# Substitutions in a minibinder against phosphinothricin acetyltransferase

The target is a bacterial phosphinothricin acetyltransferase.

Target sequence: MNSIINVRNANEADLPAILHIYNDAILNTTAVYSEQPHTPEMRQAWYQDRIDNGFPVLVAETGGKIAGFCTYGHFRIWPCYRYTVEHSVYIDPVFQGQGISKLLLRPLIDIARKNGIHAVIAGIDSENQISYHLHQSLGFRQVAHFKEVGFKFNRWLDLLFMQLLLEEQN

Starting binder sequence: MTLMEEIAEVVATSKTIDELLRRLERVLKSFGYFVRIFRLSKNEAVIMARNRAGEALRLEVKYDEEKGELQVTVFDVSMYNN

Structure prediction before any mutation:
């Protein structure tokens, strides 16, 4: 079956789908080191904050459904970090295994470059080999391994940081 | 009716990459886009389209030989300020 995927800026009508995807990650995975699902009001506030700060929110849409979303934001809030961002990407489980994360991250990185960002950071659970290899394929390199800094599902979790330096690719 | 609906119909009903590229170009031009097609290989192409209102699209077109399927990803590149 032929396929079409539309990668575009999110809008407010996408927020219920974004919330559903994010809450699935909270409840069922280690992609988010949190346990309490978000409310619609929290996702609306999150979206408005992204818009107010000029941070992109992208969605991948196929067959009338939102398959995934990505964004970047502050790595740290202190002003001298202003050229460094941290990104996140989440894929609805129904659509996983189709390369959608890469389709979202590629334009996100392009936006970061055009906006003058120097470094992009990804926080990845150490057991998530699929995400690790995906990020390597995009030029990210592991720069940190924090042992047992997370606790979820009654077990300790290691957090990896991977980094992409955009000026190295110029 | 809408551009995306017509693109989706063309993708769903095309059998070869050559047919798909011709039909996509026709649809995009009918909606007022200036279109350029870059063929990367027998199985891959990129379409760049821009209209007078400054709206811009990048379509990545692939033929998956293992599945016998066409795959199209549409990127709205207007959000990149060009």
């Amino acid at each position: 079956m032929n396929s079409i995927i539309n990668v575009r800026n999110a809008n407010e009508a996408d927020l219920p789908a974004i919330l559903h995807i994010y809450n699935d990650a909270i409840l069922n995975t280690t992609a988010v080191y949190s346990e309490q699902p978000h409310t619609p009001e929290m996702r609306q506030a999150w979206y408005q904050d992204r818009i107010d700060n000029g941070f992109p929110v992208l969605v991948a849409e196929t067959g009338g459904k939102i398959a995934g979303f990505c964004t970047y934001g502050h790595f740290r809030i202190w002003p001298c970090y202003r050229y460094t961002v941290e990104h996140s990407v989440y894929i609805d489980p129904v659509f996983q295994g189709q390369g959608i994360s890469k389709l979202l991250l590629r334009p996100l990185i392009d936006i970061a470059r055009k906006n003058g960002i120097h470094a992009v950071i990804a926080g990845i659970d150490s057991e998530n080999q699929i995400s690790y290899h995906l990020h390597q394929s995009l030029g990210f390199r592991q720069v940190a391994h924090f042992k047992e800094v997370g606790f979820k599902f009654n077990r300790w979790l290691d957090l990896l940081f991977m980094q992409l330096l955009l000026e190295e690719q110029n | 009716m809408t551009l995306m609906e017509e693109i989706a119909e063309v993708v769903a009903t095309s059998k070869t990459i050559d047919e798909l590229l011709r039909r996509l170009e026709r649809v995009l031009k009918s909606f007022g886009y200036f279109v350029r097609i870059f063929r990367l290989s027998k199985n891959e192409a990129v379409i760049m389209a821009r209209n007078r209102a400054g709206e811009a699209l990048r379509l990545e077109v692939k033929y998956d030989e293992e599945k016998g399927e066409l795959q199209v990803t549409v990127f709205d590149v207007s959000m990149y300020n060009n």

All structures here are computer models, and every effect on binding is predicted from them rather than measured.

## Variant 1: V11T/L70S/M79L

In the starting design, our first baseline, Val11 rests against target Ile4, Leu70 against target Asn2, and Met79 against target Arg8, Asn9, Leu58 and Ile111. What does V11T/L70S/M79L do?

Result: Predicted affinity falls sharply, and the baseline stays. Thr11 loses target Ile4, Ser70 keeps only its backbone hydrogen bonds, and Leu79 gains target Val7 but misses Leu58 and Ile111. Lost hydrophobic packing is the likely cause, though no single substitution can be blamed.

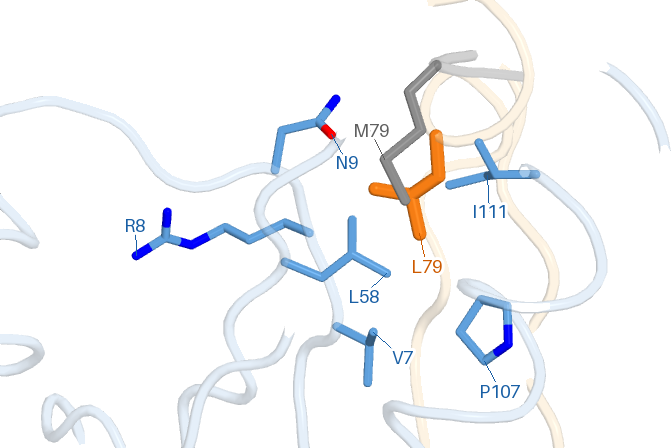
M79L, with the old side chain gray, the new one orange, and target Val7, Arg8, Asn9, Leu58, Pro107 and Ile111 blue. These views use one predicted model apiece and draw its polar contacts as dashes; the text follows the consensus of the predictions, so the two can differ.

## Variant 2: S14L/L70N

Binder Ser14, in a loop, and Leu70, in the fourth strand, each make a backbone hydrogen bond with target Asn2, which Leu70 also leans against. How does S14L/L70N fare?

Result: Computed binding goes down, so neither substitution is kept. The hydrogen bonds survive, but Asn70 no longer packs against target Asn2. That loss may matter, as may a leucine at position 14 that finds no hydrophobic partner on the target.

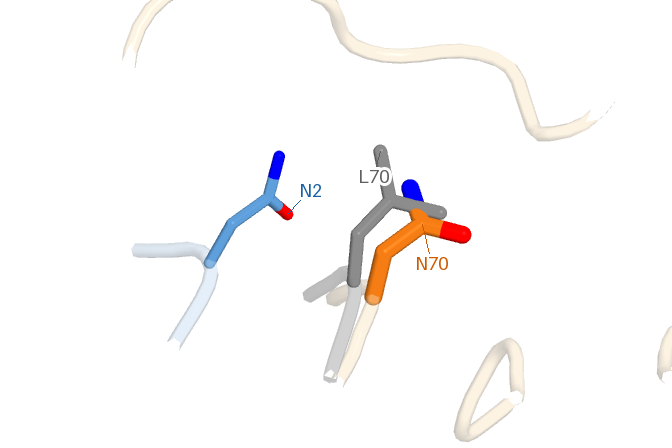
L70N beside target Asn2.

## Variant 3: A8V/V72H

Ala8, in the binder's first helix, touches target Ile4, while binder Val72 pairs backbone to backbone with target Ser3 and Ile5. What follows from A8V/V72H?

Result: The pair is predicted to be severely damaging and is dropped. No reliable bound arrangement emerges, so there are no new contacts to read. The larger side chains may crowd the place where the binder's strand joins the target's.

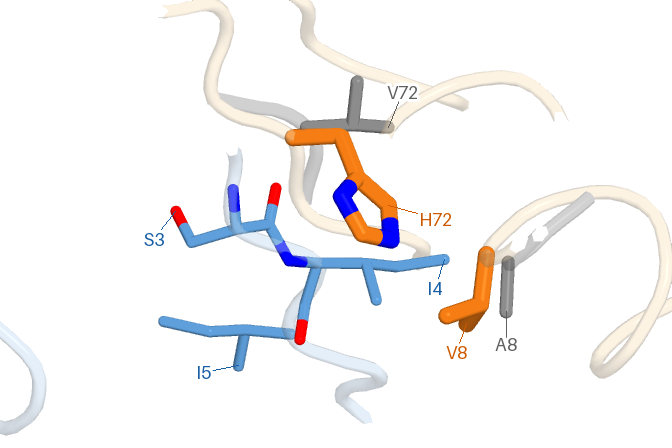
A8V/V72H laid onto the baseline's pose, with target Ser3, Ile4 and Ile5.

## Variant 4: E69M/F75W

Binder Glu69 touches target Met1 and hydrogen-bonds to its backbone. Along the same strand, Phe75 lies against target Val7, Leu103 and Pro107. Which way does E69M/F75W move the prediction?

Result: Predicted affinity falls steeply, leaving the baseline in place. Met69 touches target Met1 and Asn2 but lacks the hydrogen bond, and Trp75 trades target Leu103 for Arg106. Either loss could outweigh the relief of binder Arg58 no longer sitting near that like-charged arginine.

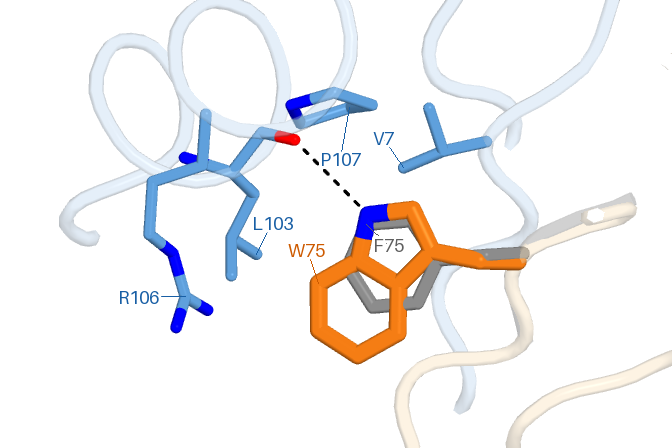
F75W among target Val7, Leu103, Arg106 and Pro107.

## Variant 5: E69N/L70N/Q71H

Binder Glu69 bonds to target Met1, Leu70 packs against target Asn2, and Gln71 only grazes target Ser3. What happens when E69N/L70N/Q71H changes the whole stretch?

Result: Predicted affinity rises, and this becomes the baseline. His71 hydrogen-bonds to target Ser3, Asn69 keeps the bond to target Met1, and Asn70 retains only its backbone bonds. Farther off, Met79 gains target Val7 and Pro107, while Phe75 loses target Leu103. Histidine's ring nitrogens are good partners for a serine hydroxyl, which plausibly explains the gain.

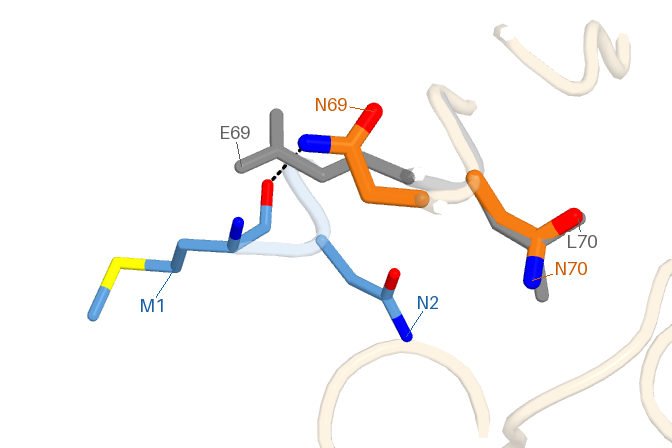
E69N/L70N next to target Met1 and Asn2.

## Variant 6: V11L/N70T/T73W

Binder Val11 touches target Ile4, Asn70 makes backbone bonds with target Asn2 and Ser3, and Thr73 meets target Ile5 and Leu103. What would you expect of V11L/N70T/T73W?

Result: Computed binding goes down by a wide margin, and the variant is set aside. Thr70 and Trp73 keep the same partners, and Leu11 spreads onto target Asn2 and Ser3. However, binder Ala8 loses target Ile4 and binder Ser14 its bond to Asn2, suggesting that added bulk shifts the first helix.

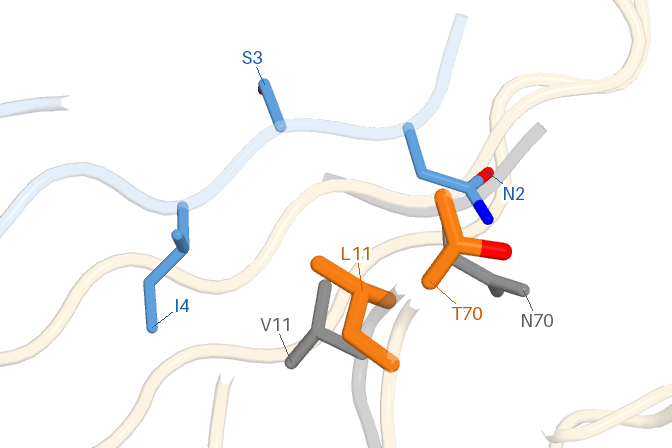
V11L/N70T with target Asn2, Ser3 and Ile4.

## Variant 7: I37V/N69E/N70L

Binder Ile37, in the first strand, has no lasting target contact, while Asn69 and Asn70 lie along target Met1 to Ser3. How does I37V/N69E/N70L, which restores two starting residues, compare?

Result: It is predicted to be tolerated, with little change, and the baseline stands. Leu70 regains packing against target Asn2 as position 69 gives it up, and Met79 loses target Val7, Arg8 and Pro107. Of variant 5's substitutions only Q71H remains here, which points to it as the source of that gain.

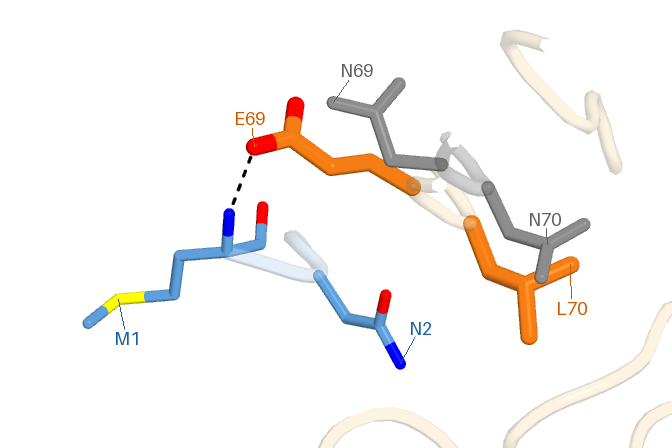
N69E/N70L alongside target Met1 and Asn2.

## Variant 8: A12V/H71Q/Y80R

Binder Ala12 brushes target Asn2, and His71 bonds to target Ser3. Binder Tyr80 covers target Pro107, Asp110 and Ile111, with a backbone hydrogen bond to Lys114. What comes of A12V/H71Q/Y80R?

Result: Predicted affinity falls drastically, and nothing is carried forward. The model cannot place this binder with confidence. Removing the histidine and putting a charge on a largely hydrophobic patch of target helix could both contribute.

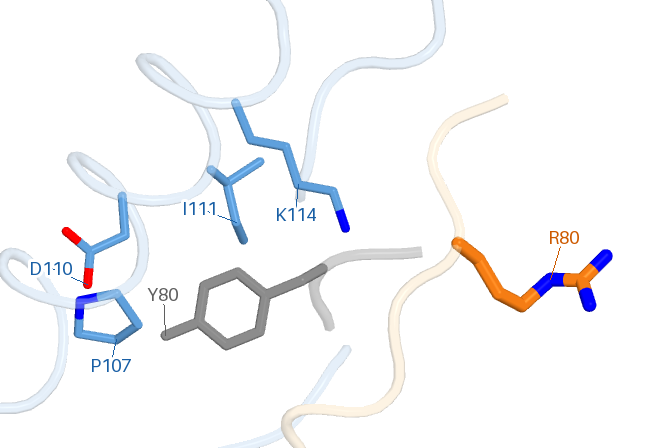
Y80R laid onto the baseline's pose, with target Pro107, Asp110, Ile111 and Lys114.

## Variant 9: M4Q/V72L

Binder Met4 rests on target Asn6, and Val72 pairs with the backbone of target Ser3 and Ile5. Where does M4Q/V72L take the design?

Result: The combination is predicted to be strongly damaging, so the baseline holds. Gln4 hardly reaches target Asn6. Leu72 keeps the strand pairing and now touches target Ile4, which binder Ala8 loses. The longer leucine may disturb the fit there, or polar glutamine may replace methionine's packing poorly.

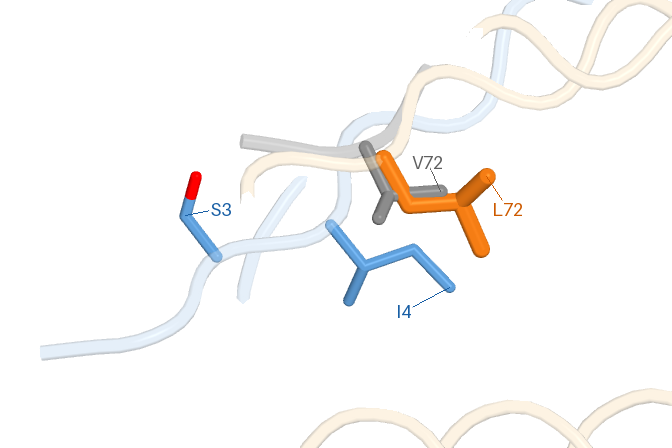
V72L near target Ser3 and Ile4.

## Variant 10: V11K/S78T/N82R

Binder Val11 sits against target Ile4. Near the binder's C-terminus, Ser78 and Asn82 skim target Asn9, the latter also target Asn115. What is the effect of V11K/S78T/N82R?

Result: Computed binding goes far down, and the variant is discarded. With no dependable model of the complex, the reason is uncertain. Lys11 is the main suspect, since burying a charge against an isoleucine is costly.

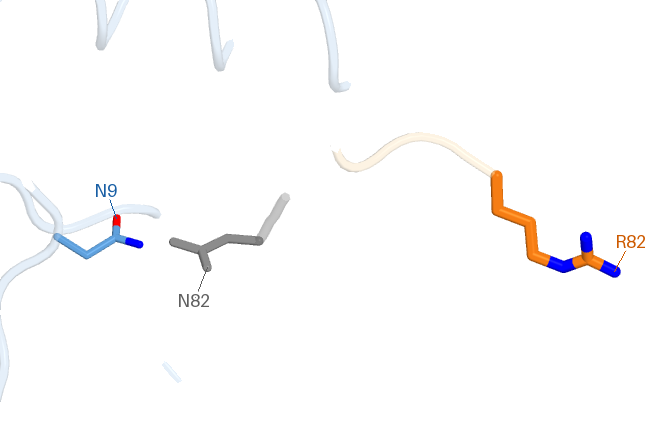
N82R laid onto the baseline's pose, beside target Asn9.

## Variant 11: N69E/V77L

Binder Asn69 touches target Met1 and Asn2 and bonds to the Met1 backbone. Val77, in the binder's third helix, has no consistent target partner. How does N69E/V77L do?

Result: The pair is predicted to be advantageous and forms the new baseline. Glu69 keeps its hold on target Met1 but not Asn2, and Leu77 still makes no regular target contact. The contacts do not explain this gain.

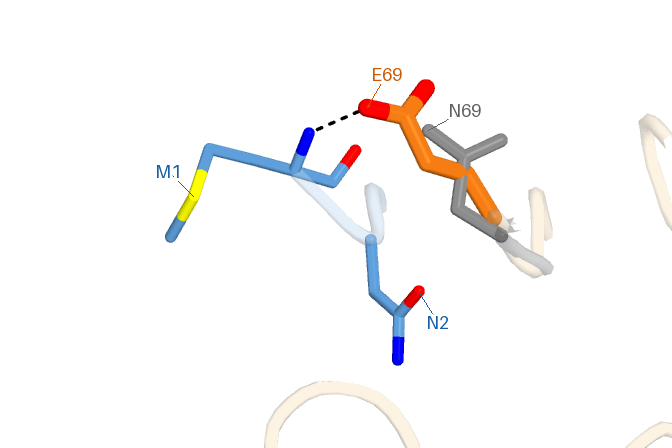
N69E with target Met1 and Asn2.

## Variant 12: G68Q/N70S/T73W

Binder Gly68 just reaches target Asn2, Asn70 makes backbone bonds with target Asn2 and Ser3, and Thr73 touches target Ile5 and Leu103. What about G68Q/N70S/T73W?

Result: Predicted affinity falls, and the baseline is unchanged. The new residues keep the old contacts, but binder Val11 and Ser14 lose their hydrogen bonds to target Asn2. Variant 6 also carries Trp73 and loses the Ser14 bond, so the large ring may tilt the binder, although position 70 changes in both.

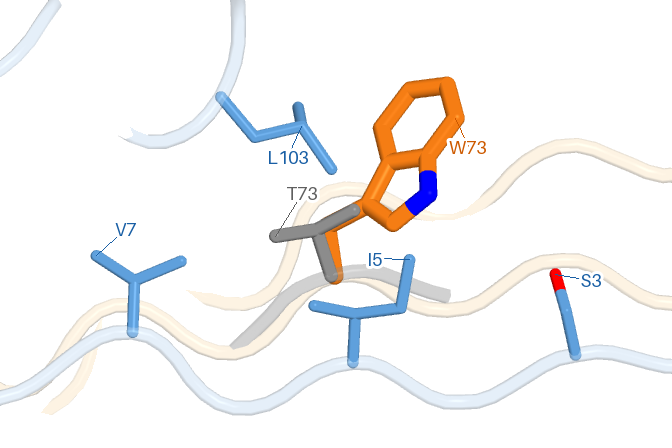
T73W amid target Ser3, Ile5, Val7 and Leu103.

## Variant 13: N70L/Y80L

Binder Asn70 holds target Asn2 and Ser3 through backbone bonds, while Tyr80 spans target Pro107, Asp110, Ile111 and Lys114. What does leucine at both sites, N70L/Y80L, bring?

Result: Computed binding stays about level, and the variant is not adopted. Leu70 adds packing against target Asn2, whereas Leu80 keeps only target Ile111. A gain and a loss may cancel, or covering that isoleucine may be most of what position 80 needs to do.

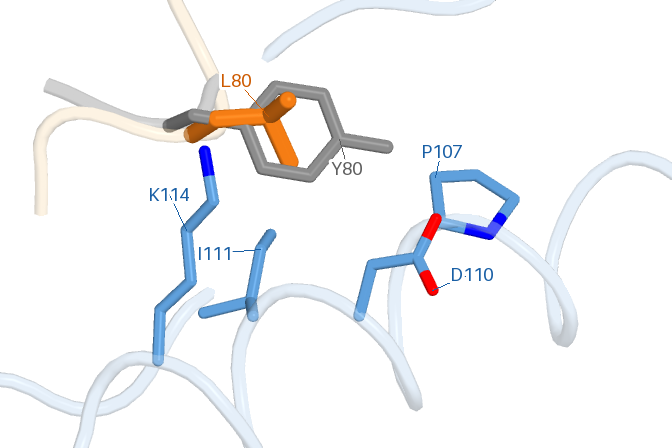
Y80L facing target Pro107, Asp110, Ile111 and Lys114.

## Variant 14: A8E/K67N

Binder Ala8 touches target Ile4, and Lys67, in a binder loop, makes no stable contact with the target. How does the design respond to A8E/K67N?

Result: Predicted affinity is essentially unchanged, and the baseline remains. Glu8 still touches target Ile4, perhaps through its methylene groups while its charge points toward solvent. Position 8 therefore seems able to take a longer, flexible side chain.

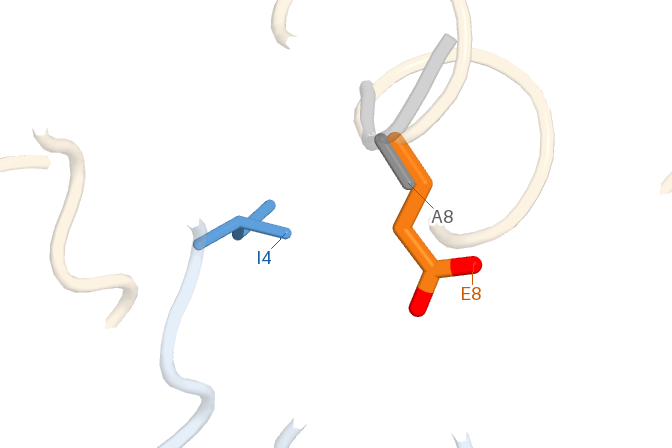
A8E beside target Ile4.

## Variant 15: I7K/D76A

Binder Ile7 packs against target Ile4. Binder Asp76 pairs with the backbone of target Val7 and lies against target Arg8. What is your guess for I7K/D76A?

Result: This is predicted to be highly damaging and is not kept. No trustworthy binding pose is found. Lysine near target Ile4 may be unfavorable, as suspected in variant 10, and alanine removes a negative charge from beside the target's arginine.

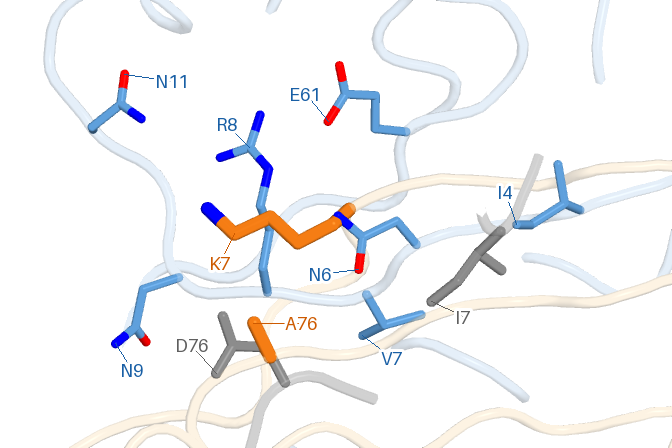
I7K/D76A laid onto the baseline's pose, with target residues including Ile4, Asn6, Val7 and Arg8.

## Variant 16: V11A/E69I

Binder Val11 touches target Ile4 and makes a backbone bond with target Asn2, while Glu69 bonds to target Met1. What does V11A/E69I change?

Result: Computed binding goes down sharply, so the baseline stays. Ala11 touches only target Ser3, and Ile69 has no steady partner. Binder Ser14 and His71 also lose their hydrogen bonds to the target, which suggests that the contacts around its N-terminus depend on one another.

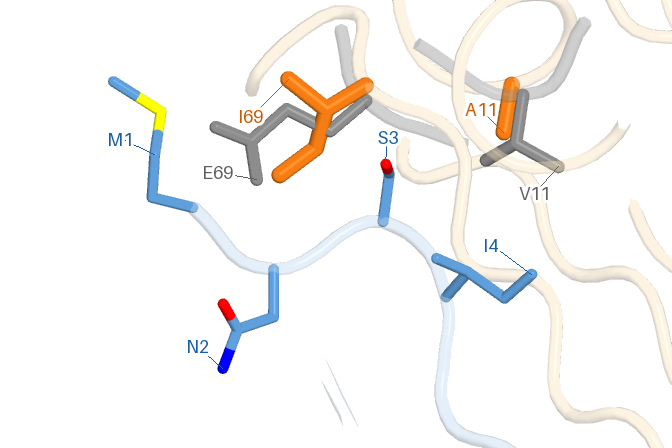
V11A/E69I with target Met1, Asn2, Ser3 and Ile4.

## Variant 17: I7L/N70L

Binder Ile7 leans on target Ile4, and Asn70 offers backbone bonds to target Asn2 and Ser3. How does I7L/N70L turn out?

Result: Predicted affinity rises, and both substitutions enter the baseline. Leu70 packs against target Asn2. Leu7 only grazes target Ile4 and binder Ala8 leaves it, but binder Met4 now reaches it, and Val11 settles against target Asn2 and Ser3. Since N70L brings no net gain in variants 7 and 13, Leu7 may help by reseating the helix, alone or together with Leu70.

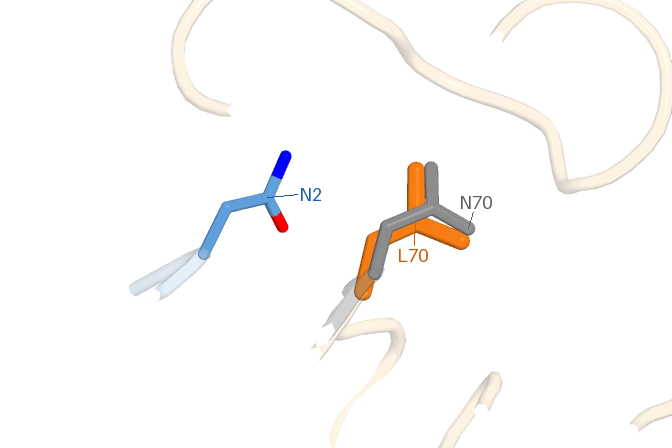
N70L next to target Asn2.

## Variant 18: E69A/F75W/D76E

Binder Glu69 bonds to target Met1, Phe75 touches target Val7 and Pro107, and Asp76 lies along target Val7 and Arg8. What happens with E69A/F75W/D76E?

Result: Computed binding goes down, and the baseline is retained. Trp75 adds target Leu103 and Glu76 hydrogen-bonds to target Asn6, but Ala69 scarcely meets target Met1. Binder Glu60 also loses its salt bridge to target Arg106. These polar losses probably outweigh the new contacts.

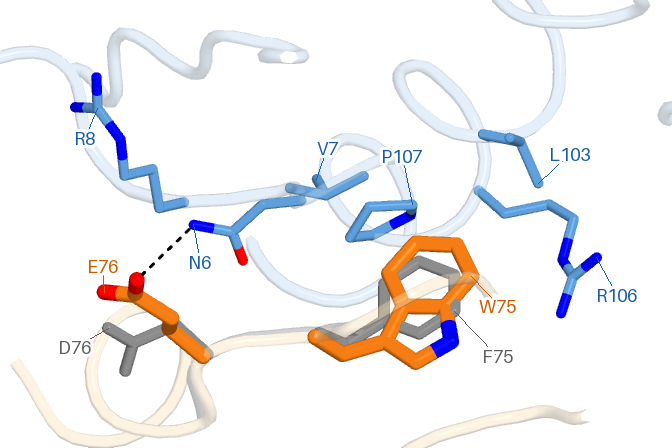
F75W/D76E with target Asn6, Val7, Arg8, Leu103, Arg106 and Pro107.

## What this target wants from a binder

The best design overall is variant 17, which differs from the start by I7L/Q71H/V77L. Its predicted binding is far better than the start's, and its interface is modelled with confidence.

Final sequence: MTLMEELAEVVATSKTIDELLRRLERVLKSFGYFVRIFRLSKNEAVIMARNRAGEALRLEVKYDEEKGELHVTVFDLSMYNN

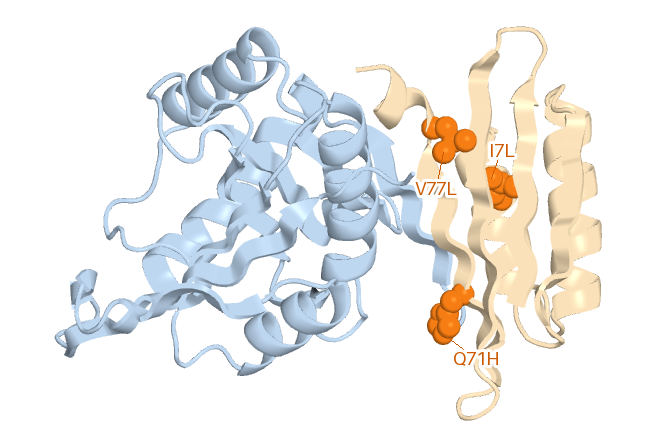
The whole final complex, with the target pale blue, the binder pale orange, and side chains that differ from the start as orange spheres.

The predictions favor a binder strand that pairs with the target's N-terminal strand, joining the backbones of binder positions 70, 72, 74 and 76 to target Ser3, Ile5 and Val7. Along it, they prefer glutamate or asparagine at 69 to hydrogen-bond with target Met1, and histidine at 71 for target Ser3. Position 70 accepts leucine or asparagine.

Around target Ile4, they favor medium-sized hydrophobic side chains: binder Met4, Val11, Val72 and Val74, with Leu7 nearby. Against the target helix, binder Thr73 meets Leu103, binder Phe75 and Met79 cover Pro107, and binder Glu60 pairs with Arg106. Tyrosine at 80 covers target Ile111, and leucine there is tolerated alongside Leu70.

The predictions disfavor variants with lysine at binder position 7 or 11, any other tested replacement of Val11, larger residues at 72, tryptophan at 73 or 75, or a nonpolar residue at 69. Each of these comes with other substitutions, so they are patterns across variants rather than isolated effects.